# Reading a Mixed Aromatic and Charged Surface: A Designed Binder on a Ricin B-Type Lectin Domain

The target is a ricin B lectin domain-containing protein from Streptomyces; domains of this family commonly bind sugars. The site studied here poses a mixed chemical problem. Exposed aromatic rings invite nonpolar cover, yet arginines, acids and polar loops crowd around them, and each charge left without a partner may cost binding. How should a small helical protein divide its side chains between these demands?

Every structure and binding outcome below was computed, not measured, and would need experiments to confirm it.

Target sequence: MPRPDYGLGNGLMAPASQAAAGQTYSLYNEAVGQMLDSNSFGGNAITWSPNGSSYQRWTESPVPGATGVQLRDSARGRCLEAPSSTGEPVALAVCNQYTPTQRWKLVVEGDNTLIARASNPGEVIGATGGNGQVRLETKTNSRSQRWVVSPG

Starting binder sequence: MSREERRERRRRIVAELAAEMAKELPDDKVEQFRVSMLNAIDEEDADDLDEEEIDQRFGAEYIFQINEALKDKGDPELKALFIEIFRELRRRN

The two are predicted to dock like this:
Amino acid sequence: MPRPDYGLGNGLMAPASQAAAGQTYSLYNEAVGQMLDSNSFGGNAITWSPNGSSYQRWTESPVPGATGVQLRDSARGRCLEAPSSTGEPVALAVCNQYTPTQRWKLVVEGDNTLIARASNPGEVIGATGGNGQVRLETKTNSRSQRWVVSPG
Amino acid sequence: MSREERRERRRRIVAELAAEMAKELPDDKVEQFRVSMLNAIDEEDADDLDEEEIDQRFGAEYIFQINEALKDKGDPELKALFIEIFRELRRRN
Repeated sequence: MPRPDYGLGNGLMAPASQAAAGQTYSLYNEAVGQMLDSNSFGGNAITWSPNGSSYQRWTESPVPGATGVQLRDSARGRCLEAPSSTGEPVALAVCNQYTPTQRWKLVVEGDNTLIARASNPGEVIGATGGNGQVRLETKTNSRSQRWVVSPG
Repeated sequence: MSREERRERRRRIVAELAAEMAKELPDDKVEQFRVSMLNAIDEEDADDLDEEEIDQRFGAEYIFQINEALKDKGDPELKALFIEIFRELRRRN
């Protein structure tokens, strides 16, 4: 079985029919100095101080026949879901592989990564402030849209 | 205090906050706040977080929901009032 290359390249599509779980990692935001966090108290993803918890671990899962991956948190088992409009919070929703707004591409730019919508890579996840909601934003490459991917 | 007792305490705080918000905000904004906060309390899962961190996250969700309720108003004094009421209610309960 070939090793999938999930989220490692600029929009590289995961192989169709993958059965194995994808790679698990944490995502550190350079602008706020905090981790992408699946939020124990709400329906939207946040940034939060590193705490080693399952709320800060994300497993990418390919969607057969489609570009991009779902990002499923280890604590609640929810998937990051884009809102209908930029400027709105990124939700944590029941995972559904048929929902295009749950598909993302990890787009590597130097030492950092953008988390872009698979269907519209010009729209990316950005932090808004410490302990704050993350939002879908038009790509500007600001530090708030840059994430450092670390294993586990 | 049990997890269920902590949830009920938080529901009481939300009810009192909603009553204070109703003095200043339209009914639809207050109801949106109330429902959103109650859903967050009901869905909370704290398997590997301590209670202090859970309380900090409750506070962060309140700040977010107040900002949403006031986003069309631009009223920093009203926001400060609701934050102070929240702090007082958490201290009392």

In the starting template, the binder's helix 3 and the loop before it supplied most contacts. Target F41 lay under several binder side chains, target W48 met helix 3, and binder E43 paired with target R76 and R78.

## 1. E44A with A46G

It was the pair E44A and A46G whose consequences were computed first: predicted binding worsened greatly, and the template stayed as it was. Both residues sit in the binder loop before helix 3. E44 had packed against target F41, while A46 only grazed Y55. The candidate gave no reliable pose, so its new contacts cannot be read. Alanine's smaller side chain may have left F41 less covered, but the pair does not separate the two effects.

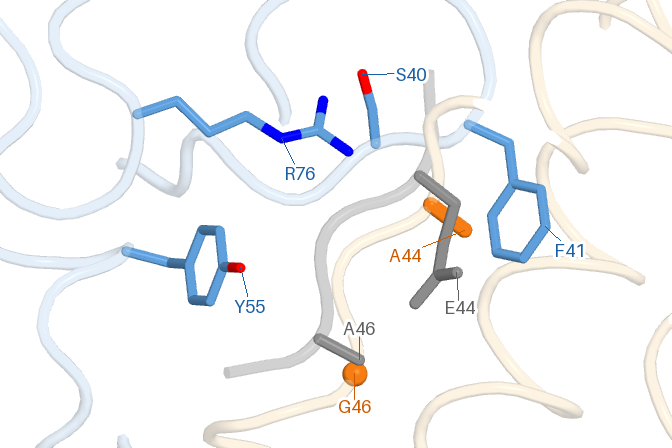
Close-up of E44A and A46G, with the old side chains gray, the new ones orange and target residues S40, F41, Y55 and R76 blue. These views use one predicted model apiece and draw its polar contacts as dashes; the description keeps to bonds found in a majority of the models.

## 2. I54F

With I54F made, recognition of the target was predicted to deteriorate severely, so the template was kept. I54, on binder helix 3, had packed against target F41. Phenylalanine is also nonpolar, but it is bulkier and aromatic. Its extra size may not have fitted here, though the candidate's pose was too uncertain to show how.

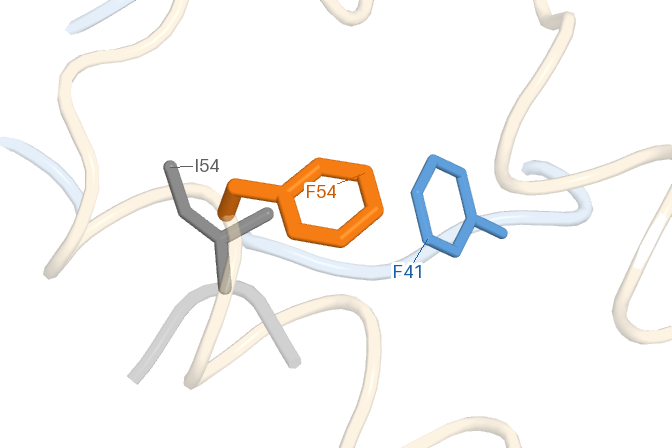
Close-up of I54F beside target residue F41.

## 3. A46L with E68L

In terms of predicted binding, A46L combined with E68L was a large step backward from the template, which remained in place. Loop residue A46 had made only slight contact with target Y55, and E68, on helix 3, had no steady partner. Both substitutions added greasy bulk, and E68L also removed a negative charge. Neither starting contact explains so large a loss, and no dependable pose emerged to clarify it.

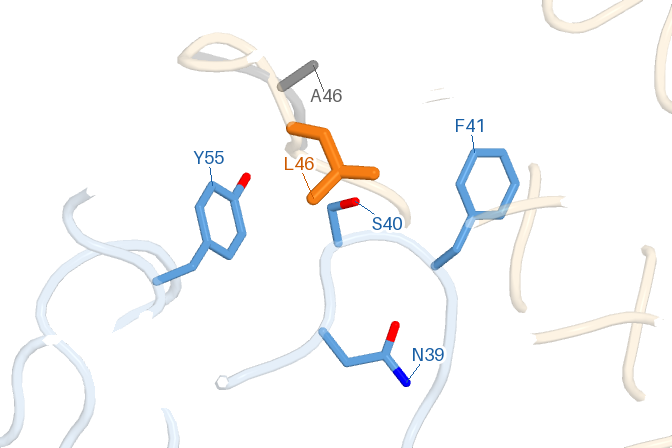
Close-up of A46L, laid onto the earlier design's pose, with target residues N39, S40, F41 and Y55.

## 4. E44A

Probably, E44A left the binder holding the target much less tightly, according to the model; the template was unchanged. Here the loop substitution stood alone, so the predicted loss belongs to it. E44 had lain against target F41, and alanine is both shorter and uncharged. Reduced cover over the ring is a plausible reason, although the new pose could not be trusted in detail.

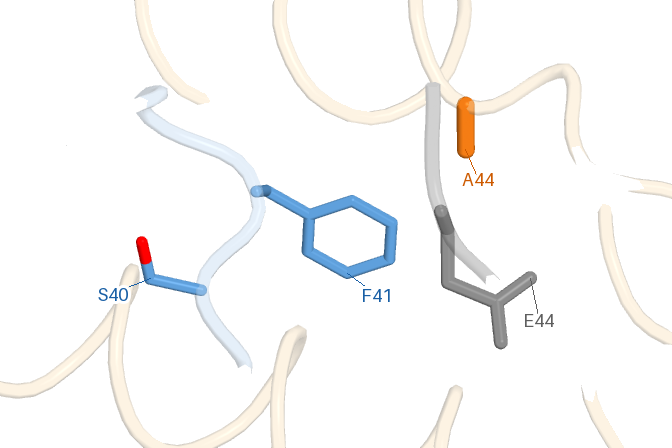
Close-up of E44A with target residues S40 and F41.

## 5. E44A with E61F

It was E44A joined by E61F that was modelled next, and predicted binding again worsened greatly, leaving the template in force. Both glutamates, one in the loop and one on helix 3, had packed against target F41. The candidate offered alanine at one position and an aromatic ring at the other. Since E44A alone had been just as poorly ranked in kind, this result says little about E61F, and the uncertain pose adds nothing.

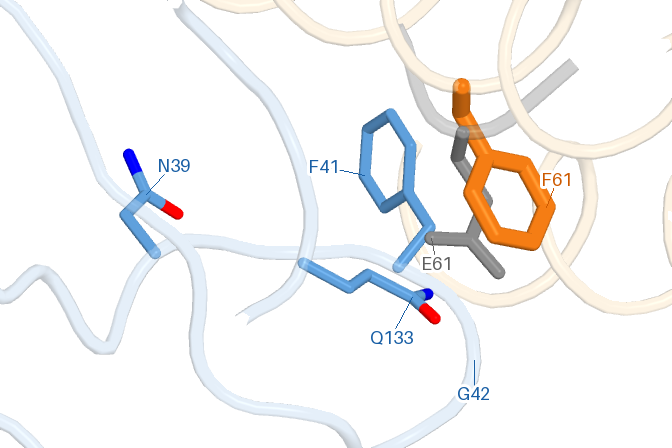
Close-up of E61F with target residues N39, F41, G42 and Q133.

## 6. E53Q

Once E53Q was made, recognition of the target was expected to deteriorate severely, and the template was retained. E53, on binder helix 3, had hydrogen-bonded to target W48 and N51. Glutamine is nearly the same size and can still hydrogen-bond, but it lacks the negative charge. That charge may therefore matter here, though no reliable pose showed which contacts survived.

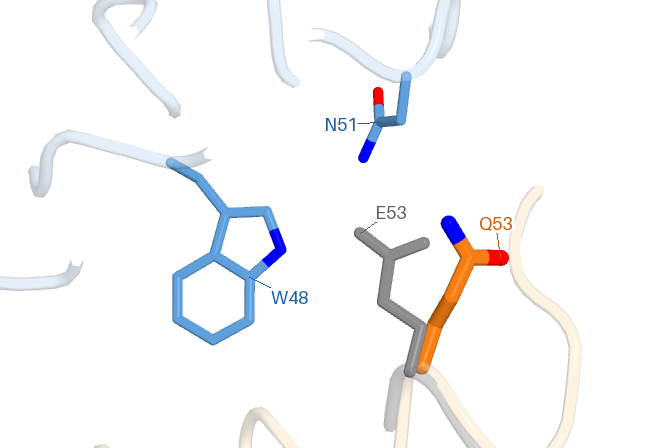
Close-up of E53Q with target residues W48 and N51.

## 7. E43K with A46L

In terms of predicted binding, E43K with A46L was a step backward from the template, which was not replaced. E43, on helix 2, had formed salt bridges with target R76 and R78; K43 merely brushed R76. In the loop, L46 gained packing on target F41. The likely reason for the loss is charge: lysine, like arginine, is positive. The nonpolar gain evidently did not make up for the pair's overall cost.

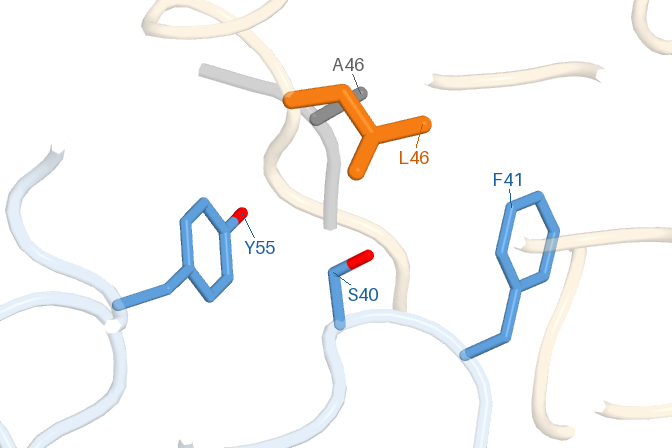
Close-up of A46L with target residues S40, F41 and Y55.

## 8. L49I with E53R

Probably, L49I and E53R together left the binder holding the target much less tightly, by the model's estimate, and the template stood. Loop residue L49 had packed on target Y55, while E53 on helix 3 had hydrogen-bonded to W48 and N51. Isoleucine keeps the nonpolar character, whereas arginine reverses the charge. That reversal may have hurt, but the pair was not separated and its pose was unreliable.

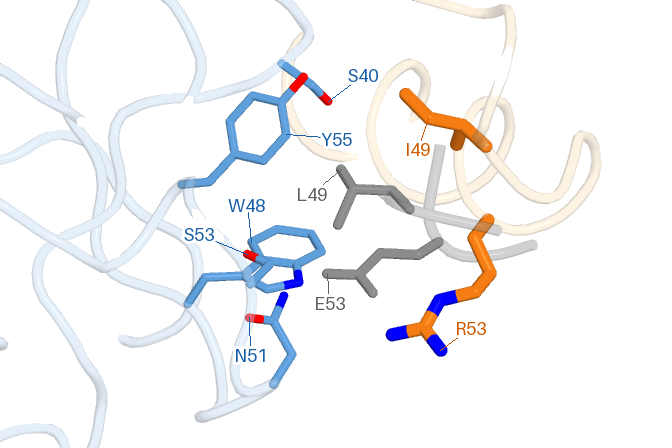
Close-up of L49I and E53R, laid onto the earlier design's pose, with target residues S40, W48, N51, S53 and Y55.

## 9. F64N

It was F64N whose modelled consequences came next: predicted binding improved, and this candidate became the new template. On helix 3, F64 had packed on target P89 and Q133. N64 kept the Q133 contact, and its side chain hydrogen-bonded to the backbone of N131. Nearby, E61 gained a hydrogen bond to N39, E68 a salt bridge with R135, and K71 one with E88. A small polar side chain probably suits this polar edge better than a large ring.

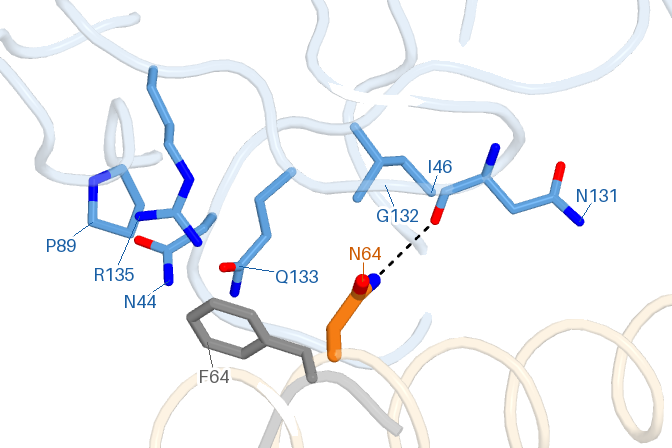
Close-up of F64N with target residues N44, I46, P89, N131, G132, Q133 and R135.

## 10. A40G with A46G

With A40G and A46G added, recognition of the target was predicted to improve, and the pair was carried forward. A40, on helix 2, had packed on target F41; G40 scarcely met it. In the loop, A46 had made a backbone hydrogen bond to Y55, which G46 lost, as did neighbouring D45. The contacts therefore do not explain the gain, and neither glycine can claim it alone.

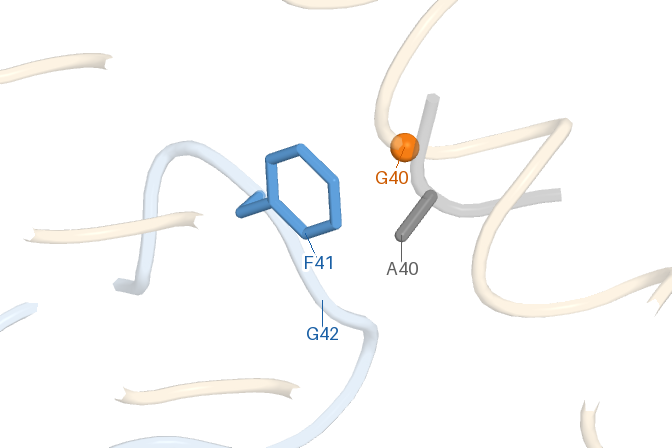
Close-up of A40G with target residues F41 and G42.

## 11. I54F on the new template

In terms of predicted binding, I54F was a large step backward from the template, which was kept. In this template I54 had no steady target contact, while F54 packed on F41. R57 and E61 also gained contacts with target loop residues N39 and G42. Against that, L49 lost its packing on Y55, and E53 and E61 lost hydrogen bonds to W48 and N39. The bulkier ring may have bought its own contact at its neighbours' expense.

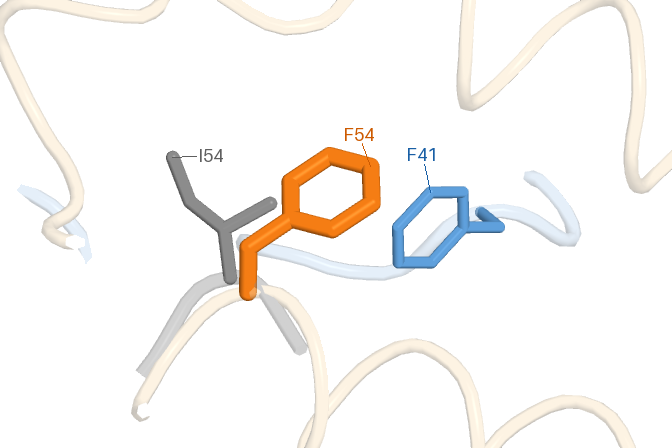
Close-up of I54F beside target residue F41 in the glycine-bearing template.

## 12. D45R with E61F

Probably, D45R and E61F together left the binder holding the target more tightly, the model suggested, and both entered the template. On helix 3, E61 had packed on target F41 and hydrogen-bonded to N39; F61 kept only the packing. Loop residue 45 had no steady contact before or after. E44 gained packing on S40 and E68 a hydrogen bond to Q133, while binder I41 lost its contact with F41. An aromatic partner for F41 may have helped, but the share due to D45R is unknown.

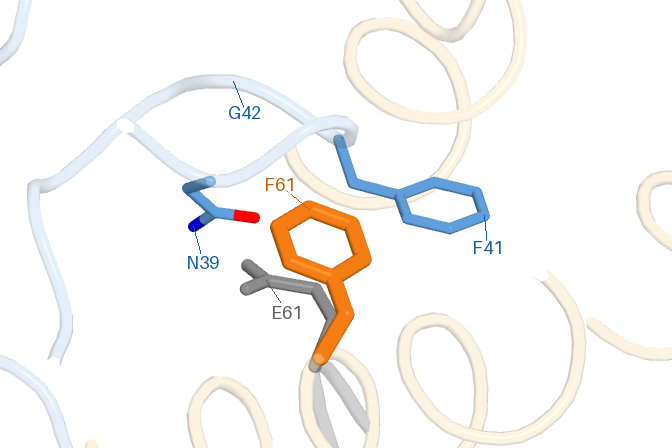
Close-up of E61F with target residues N39, F41 and G42.

## 13. I54F beside F61

It was I54F, now beside F61, that was modelled again: predicted binding worsened greatly, and the template held. Both I54 and F54 packed on target F41, so that contact cannot account for the loss. R45 gained contacts with N39, S40 and F41, but E43 lost its salt bridges with R76 and R78, and E44 left S40. Added bulk at position 54 may have disturbed this charge pairing.

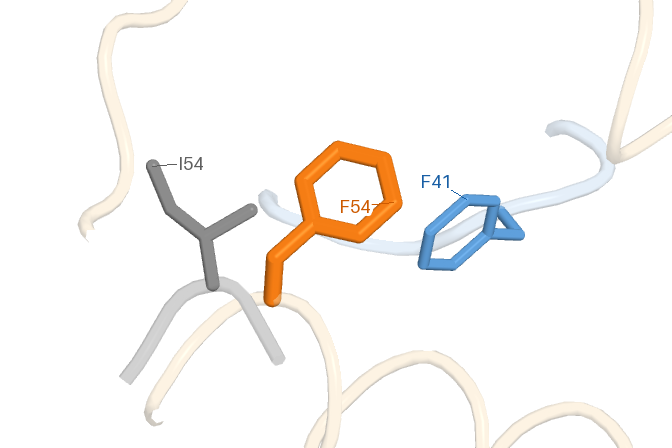
Close-up of I54F beside target residue F41 in the template carrying F61.

## 14. E8A with I54F

After E8A and I54F were made, recognition of the target was expected to deteriorate severely, so the template was retained. E8, on helix 1, touched nothing on the target before or after substitution. F54 only skimmed F41, where I54 had packed. R57 and F61 gained contacts with N39 and G42, yet E43 lost R78, E44 lost S40 and D48 lost its packing on S53. The larger ring again seems a poor fit, although E8A was not tested alone.

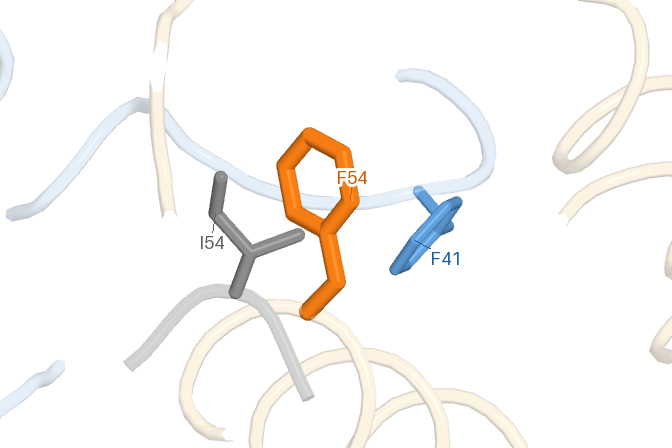
Close-up of I54F, from the candidate also carrying E8A, beside target residue F41.

## 15. D28G with I54F

In terms of predicted binding, D28G with I54F was a large step backward from the template, which stayed in place. D28, on helix 2, had no steady target contact, and neither did G28. F54 still packed on F41, and R57 gained contacts with N39. However, E43 lost its salt bridge with R76, R45 came close to that same positive residue, and E44 and D48 lost packing. Poorer charge matching around R76 may have contributed.

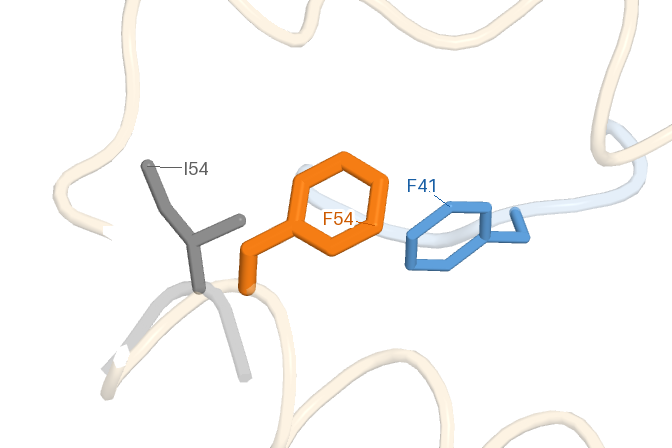
Close-up of I54F, from the candidate also carrying D28G, beside target residue F41.

## The best design and what the site wants

The best design was the template from candidate 12, carrying A40G, D45R, A46G, E61F and F64N. It was predicted to bind far better than the start, with a confidently modelled interface.

Final binder sequence: MSREERRERRRRIVAELAAEMAKELPDDKVEQFRVSMLNGIDEERGDDLDEEEIDQRFGAFYINQINEALKDKGDPELKALFIEIFRELRRRN

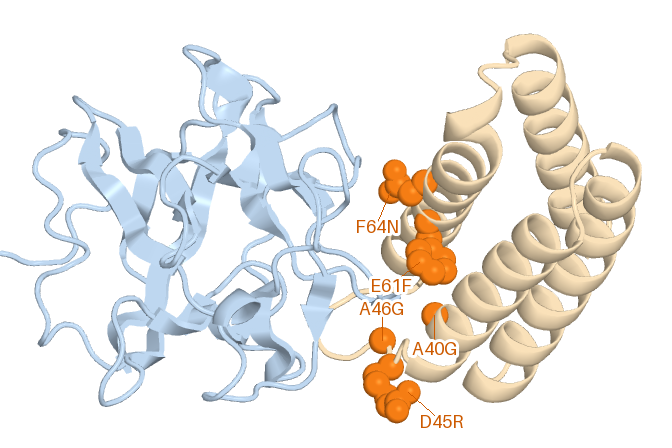
The whole final complex, with the target pale blue, the binder pale orange and the side chains that differ from the start shown as orange spheres.

The predictions favor a binder that covers target F41 without overfilling the space around it. Isoleucine suited position 54; phenylalanine was strongly disfavored there on every template tried, alone or in a pair. Phenylalanine at 61 belonged to an improved pair, so its benefit is likely but not isolated. Glutamate at 44 deserves keeping, since alanine alone was costly.

Charge needs equal care. Glutamate at 53 faces W48 and N51, and losing its negative charge alone was predicted to be harmful. An acid at 43 pairs with R76 and R78; lysine there appeared only in a weaker pair, so the warning against it is reasonable but provisional. At the polar edge, asparagine at 64 was favored over phenylalanine on its own evidence, while E68 and K71 paired with R135 and E88.

In the loop, leucine at 46 appeared only in losing pairs. Glycine there appeared in one losing and one winning pair, so its own value remains open, as does that of arginine at 45.